Substitutions in a helical minibinder against a DUF4160 domain protein

The starting design was a 74-residue minibinder that laid two helices against a DUF4160 domain-containing protein from Gammaproteobacteria.

Target: MPVISRFYGILIAMYFNDHNPPHFHAKYSGYEALFAFDGTILEGELPKRAATFVQEWIGMHKSELEENWRRAKAGEPLNYIAPLE

Starting binder: SKEKKKLFDEIFDILAEQLEVAGGDKPLRAIALGLFRKHDAAMEGDSMSVEELKAFKRFSEFVLKKFKEIKANQ

Co-folded model of the target and the binder:
Amino acid sequence: MPVISRFYGILIAMYFNDHNPPHFHAKYSGYEALFAFDGTILEGELPKRAATFVQEWIGMHKSELEENWRRAKAGEPLNYIAPLE
Amino acid sequence: SKEKKKLFDEIFDILAEQLEVAGGDKPLRAIALGLFRKHDAAMEGDSMSVEELKAFKRFSEFVLKKFKEIKANQ
């Protein structure tokens, strides 16, 4: 699993050559959700407070997420993104 | 187990509330973040028994209570 960040027990992963629209996976305590870079949950679910933390993190790192999506489509190594704090 | 999963979710909510109460108070945030790291490690490694998780939950509740008392006196 290509982990690009981790905070508060939430794993953030972005997969190579994944389907549009641009998204990442957030995993917590057996839950999994797909987030678009505007904070929309495309699929799945997380507990409310976990989803809120992820949405806050997106707001801080949108450019880095977009660059990693470009890299993932191109088969390039992904950058680790600073955790929420 | 389902009991452990429930306890992990409950502890997560308590620790999240610690961060909310701490606000911008860096020493209080550092305590809450330390407990989040312990929670994450315990969940990933499945390293705590149900009894240990119950104790962790009680400790986390105690810390939250202390955060609220500290903030009420500011």

From the first helix, Phe12 sat among the target's Tyr8, Tyr28, Arg49, Ala50 and Phe53, with Ala16 and Leu19 continuing the nonpolar strip. The second helix brought Leu33 and Phe36 against target Tyr8, and Met43 against target Tyr28 and Ser29. All structures and binding changes here came from computation, not lab measurement. Each mutant was compared with the parent sequence, meaning the best binder up to that point.

The first mutant was Lys5→Glu, in the first helix, where the lysine hydrogen-bonded to the target's Tyr31 and Ser29 backbone. Binding-wise, the variant was predicted to be impaired. It had no reliable placement on the target, possibly because glutamate cannot donate hydrogen bonds as lysine does.

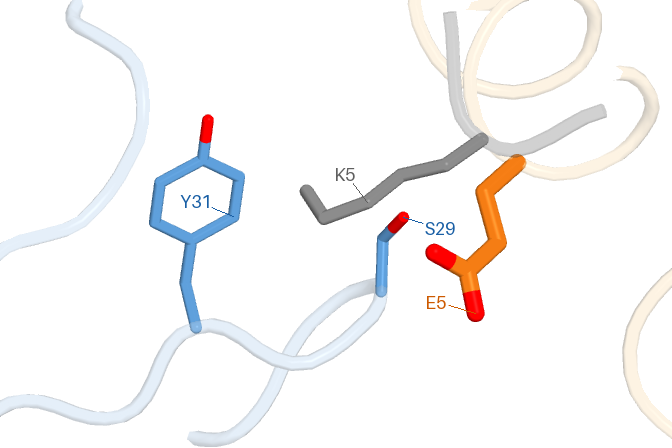
Lys5→Glu beside target Ser29 and Tyr31, with the old side chain gray, the new one orange and target residues blue. Only one of the repeated predictions is pictured each time, with dashes for its possible hydrogen bonds; only those that persist from model to model count as bonds in the text.

Next came Asp9→Leu + Leu19→Met. Asp9 hydrogen-bonded to target Ser29, and Leu19 touched target Tyr8 and Phe53. For this binder, the pair helped predicted binding and entered the parent sequence. Leu9 lay against target Tyr28 and Tyr31, while Met19 kept only Tyr8. Binder Phe8 gained a backbone hydrogen bond to Tyr28, and Lys5 lost its bond to Ser29. Leucine may suit those aromatic neighbours better than a charge, though neither substitution was tested alone.

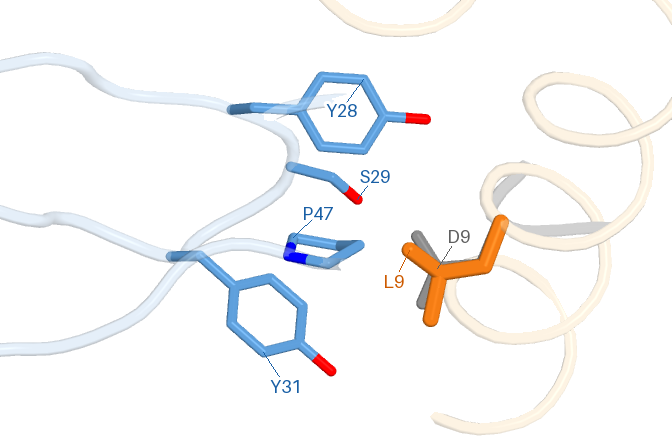
Asp9→Leu with target Tyr28, Ser29, Tyr31 and Pro47.

In Glu17→Trp + Phe36→Met, the glutamate had grazed target Arg49 and the phenylalanine had rested on target Tyr8. The combination appeared to impair modelled binding severely. No dependable pose emerged to show which change was responsible.

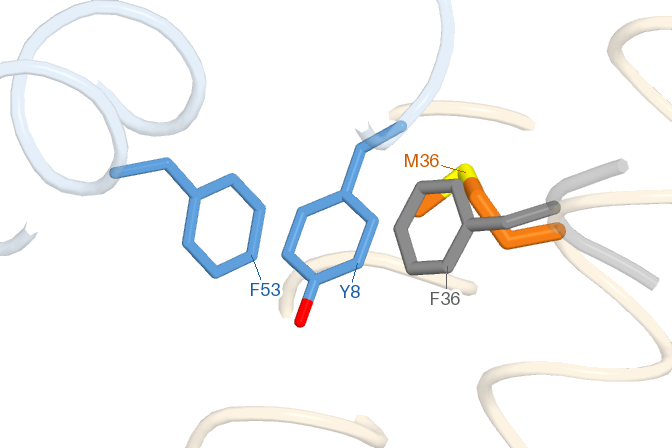
Phe36→Met with target Tyr8 and Phe53.

Ala30→Lys + Phe36→Met + Asp40→Thr altered the second helix. Ala30 had no persistent target contact, Phe36 touched target Tyr8, and Asp40 lay against target Gly9 while salt-bridging Arg6. This variant was predicted to be greatly improved and became the parent sequence. Met36 reached both Tyr8 and Phe53, Thr40 hydrogen-bonded to the Gly9 backbone, and Lys30 made no lasting contact. Binder Met19 picked up Phe53, while binder Phe8 and Leu9 lost their tyrosine contacts. Flexible methionine may have eased the fit around the target's rings, but the credit belongs to the set. Its presence here also suggests that Trp17 troubled the previous mutant.

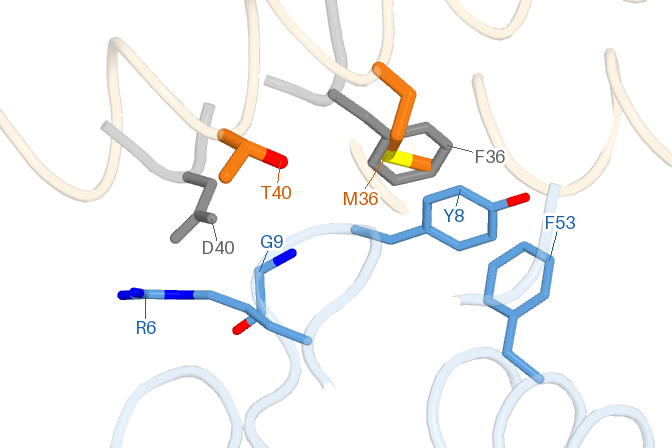
Phe36→Met and Asp40→Thr with target Arg6, Tyr8, Gly9 and Phe53.

Glu20→Asp shortened a first-helix side chain that formed a salt bridge with target Arg49. It helped computed binding and was carried forward. Asp20 kept the bridge, so the contacts offer no clear explanation, although a shorter side chain has less freedom to lose on pairing.

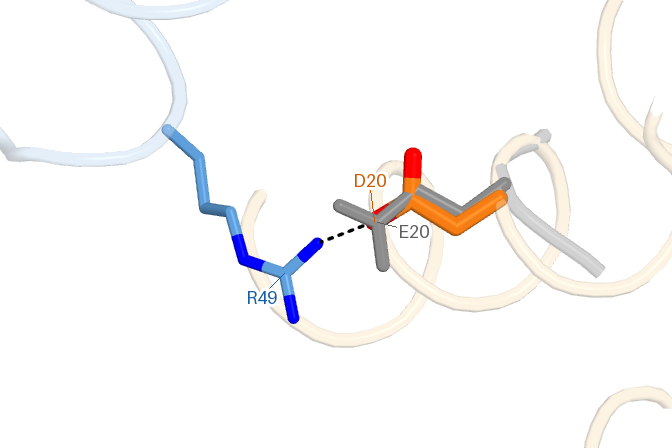
Glu20→Asp with target Arg49.

Phe12→Tyr + Ala16→Leu + His39→Arg followed. Phe12 now touched target Tyr28, Arg49, Ala50 and Phe53, Ala16 faced Arg49 and Phe53, and His39 brushed Tyr28. The trio appeared to damage predicted binding badly. It had no trustworthy pose, perhaps because two central side chains had grown at once.

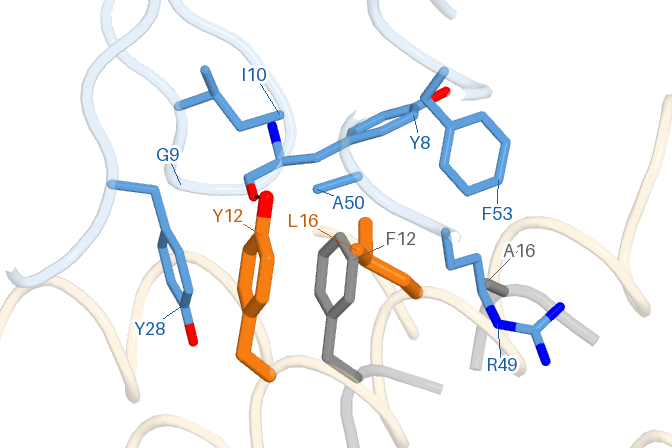
Phe12→Tyr and Ala16→Leu with target Tyr8, Gly9, Ile10, Tyr28, Arg49, Ala50 and Phe53.

Ala16→Ile changed only the methyl group facing target Arg49 and Phe53. In the model, binding was heavily impaired, with no settled placement. The helix probably approaches too closely here to accommodate a branched side chain.

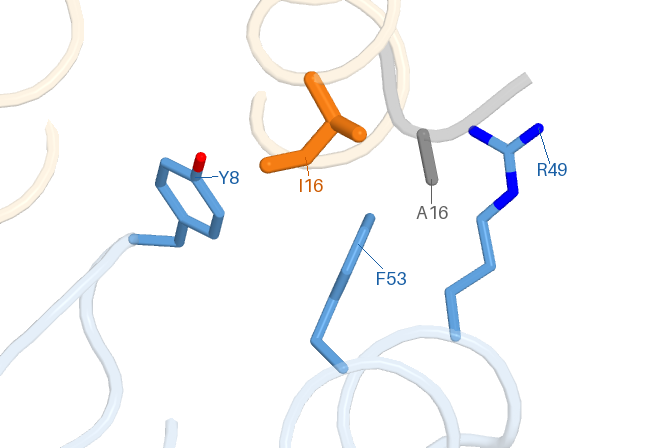
Ala16→Ile with target Tyr8, Arg49 and Phe53.

For Lys5→Arg + Leu9→Ala + Glu17→Ala, the lysine had lightly contacted target Ser29 and Tyr31, the leucine had settled against Pro47, and the glutamate skimmed Arg49. These substitutions strongly hindered predicted binding. The replacements only brushed Ser29, Tyr28 and Arg49, respectively. Binder Met43 gained target Gly9, but Met36 lost Phe53. Removing leucine's nonpolar bulk plausibly contributed.

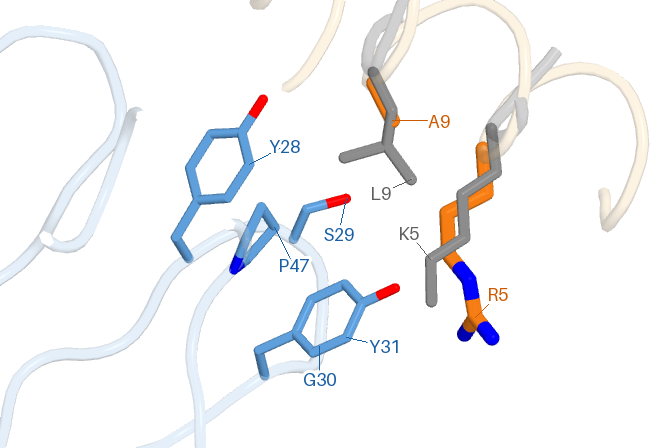
Lys5→Arg and Leu9→Ala with target Tyr28, Ser29, Gly30, Tyr31 and Pro47.

Leu9→Ile + Asp13→Asn + Ala16→Pro replaced the residue against target Pro47, one at the fringe of Arg49, and the alanine against Arg49 and Phe53. The set appeared to weaken modelled binding sharply. No convincing pose was found. Proline is the obvious suspect, since it interrupts a helix's backbone hydrogen bonds.

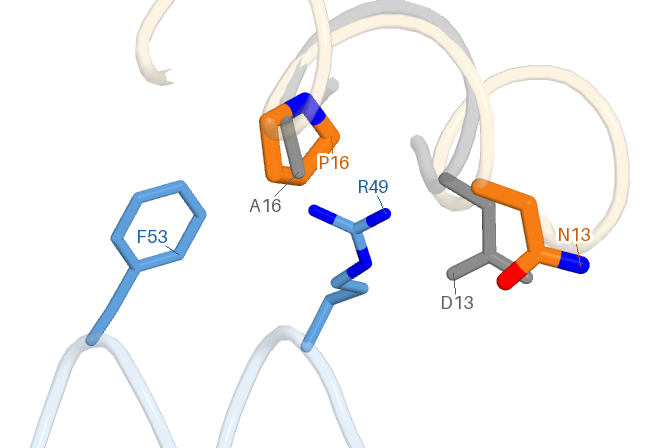
Ala16→Pro and Asp13→Asn, overlaid on the parent's pose, with target Arg49 and Phe53.

Met36→Val changed the side chain spanning target Tyr8 and Phe53. Predicted binding was much poorer. Val36 held only Tyr8, and binder Met19 also lost Phe53. Valine was probably too short to complete this nonpolar cluster.

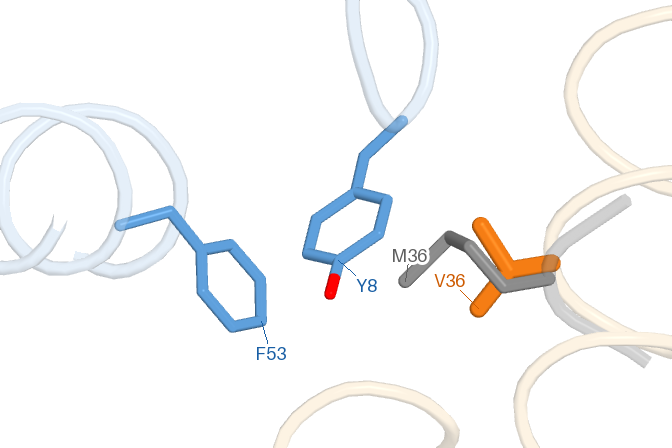
Met36→Val with target Tyr8 and Phe53.

Asp13→Arg + Ala16→Ile involved two neighbours of target Arg49, the aspartate marginally and the alanine closely. The pair greatly hindered computed binding and gave no reliable pose. Ile16 had done that alone, so little can be concluded about the arginine.

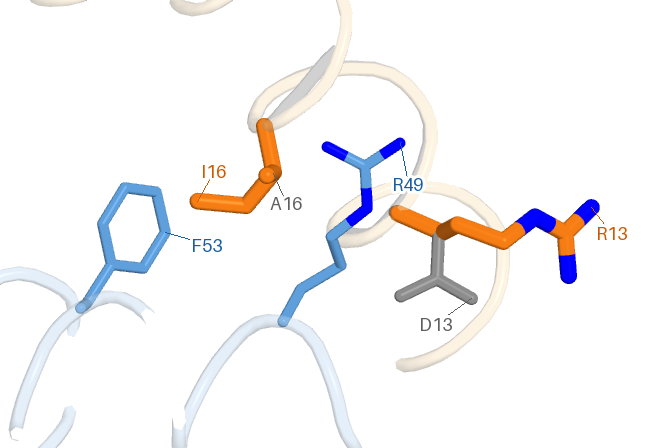
Ala16→Ile and Asp13→Arg, overlaid on the parent's pose, with target Arg49 and Phe53.

In Leu9→Phe + Glu17→Ala + Met36→Gln, the outgoing residues touched target Pro47, the edge of Arg49, and the Tyr8 and Phe53 pair, respectively. The mutant appeared to impair predicted binding drastically. Its placement was uncertain, though crowding at position 9 or polarity at 36 could have mattered.

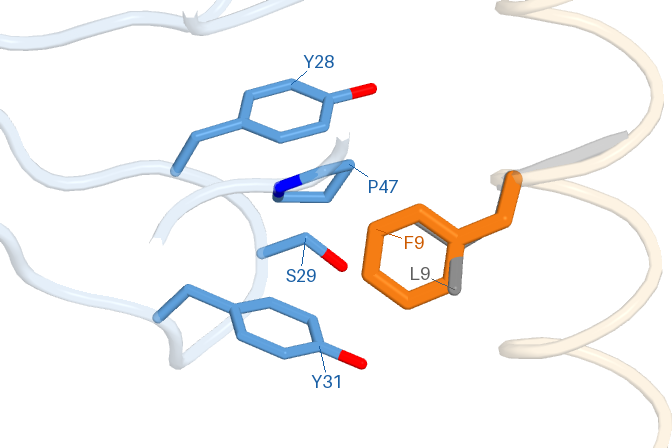
Leu9→Phe, overlaid on the parent's pose, with target Tyr28, Ser29, Tyr31 and Pro47.

Asp13→Tyr put a ring where the aspartate had made glancing contact with target Arg49. Binding-wise, the variant was predicted to be impaired. Tyr13 leaned on Arg49 and hydrogen-bonded to the target's Lys48 backbone, and binder Met43 gained Gly9, but Met36 lost Phe53. The new contacts may have come at the expense of the central fit.

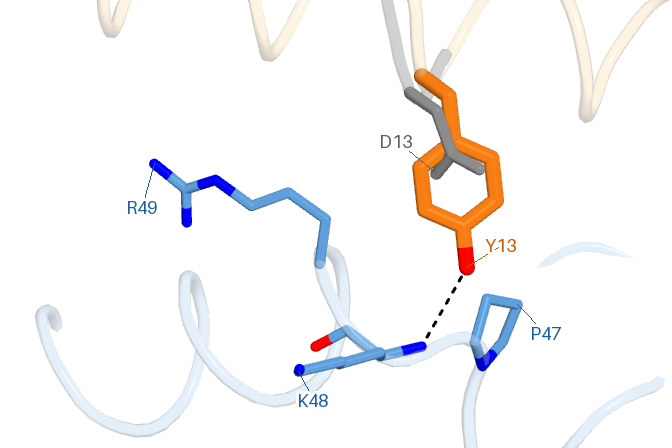
Asp13→Tyr with target Pro47, Lys48 and Arg49.

Leu33→Asn + Met36→Phe + Thr40→Asp restored two starting residues and changed the leucine against target Tyr8 and Glu85. Met36 had touched Tyr8 and Phe53, and Thr40 had bonded to Gly9. Together they hindered modelled binding severely. Phe36 touched both rings and Asp40 regained target Arg6, while binder Phe8 and Leu9 recovered Tyr28 and Phe12 recovered Tyr8. However, Asn33 only grazed its partners, Met19 lost Phe53, and the Gly9 hydrogen bond was gone. Those losses apparently outweighed the gains.

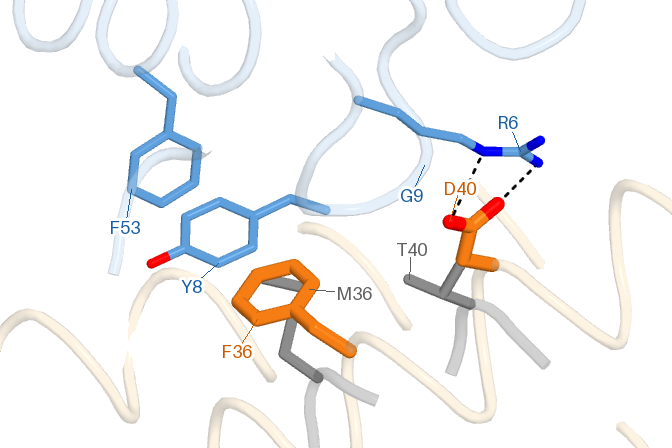
Thr40→Asp and Met36→Phe with target Arg6, Tyr8, Gly9 and Phe53.

Phe12→Tyr alone added a hydroxyl to the ring among target Tyr28, Arg49, Ala50 and Phe53. It appeared to reduce predicted binding greatly. Tyr12 kept those neighbours and even hydrogen-bonded to the target's Tyr8 backbone, so the contacts do not explain the drop. Burying the hydroxyl may have cost more than the bond repaid.

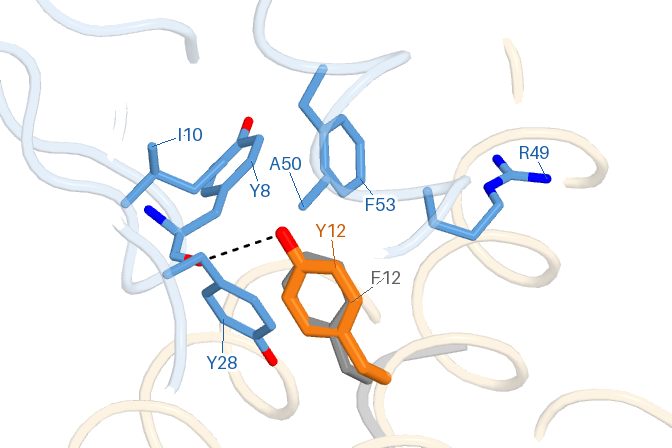
Phe12→Tyr with target Tyr8, Ile10, Tyr28, Arg49, Ala50 and Phe53.

Met36→Gln put a similarly sized amide where methionine met target Tyr8 and Phe53. Computed binding was far worse, without a dependable pose. Alongside the valine result, this suggests that the position needs both reach and nonpolar character.

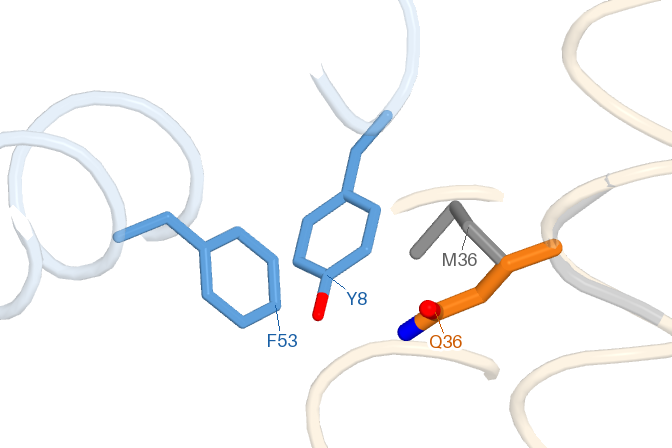
Met36→Gln, overlaid on the parent's pose, with target Tyr8 and Phe53.

In Asp13→Thr + Glu17→Gln + Arg29→Lys, both acids lay at the margin of target Arg49, and the arginine hydrogen-bonded to the target's Glu85 backbone. The combination strongly hindered predicted binding. Thr13 still brushed Arg49, but Gln17 and Lys29 had no persistent contacts. Either the lost bond or the reduced negative charge near Arg49 could be responsible.

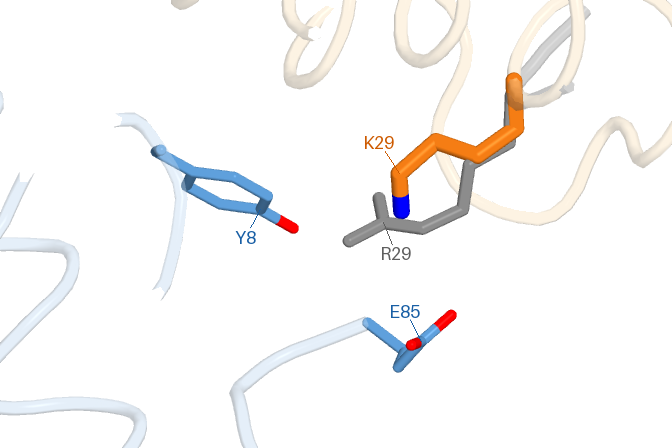
Arg29→Lys with target Tyr8 and Glu85.

The best design overall carried Asp9→Leu + Leu19→Met + Glu20→Asp + Ala30→Lys + Phe36→Met + Asp40→Thr. It was predicted to bind far better than the start, with a confidently modelled interface.

Final binder: SKEKKKLFLEIFDILAEQMDVAGGDKPLRKIALGLMRKHTAAMEGDSMSVEELKAFKRFSEFVLKKFKEIKANQ

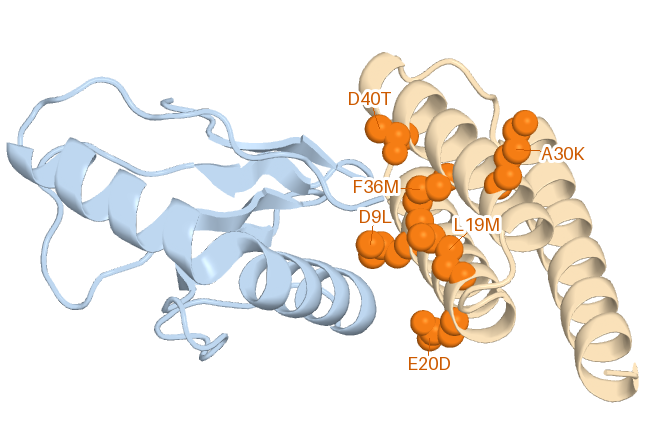
The final complex, with the target pale blue, the binder pale orange and side chains differing from the start as orange spheres.

The predictions favor a close nonpolar fit around the target's Tyr8, Tyr28 and Phe53. On the binder, that means phenylalanine at 12, a small alanine at 16 and a long, nonpolar methionine at 36, each supported by single substitutions. Leu9, Met19, Leu33 and Met43 complete the surface, though their individual contributions were not isolated. Around it, the favored design pairs Asp20 with target Arg49, and bonds Thr40 and Arg29 to the backbones of target Gly9 and Glu85. The models argue against a hydroxyl on the ring at 12, bulk at 16, short or polar residues at 36, tyrosine at 13 and, in the starting background, glutamate at 5. Extra hydrogen bonds alone were no guarantee of better predicted binding.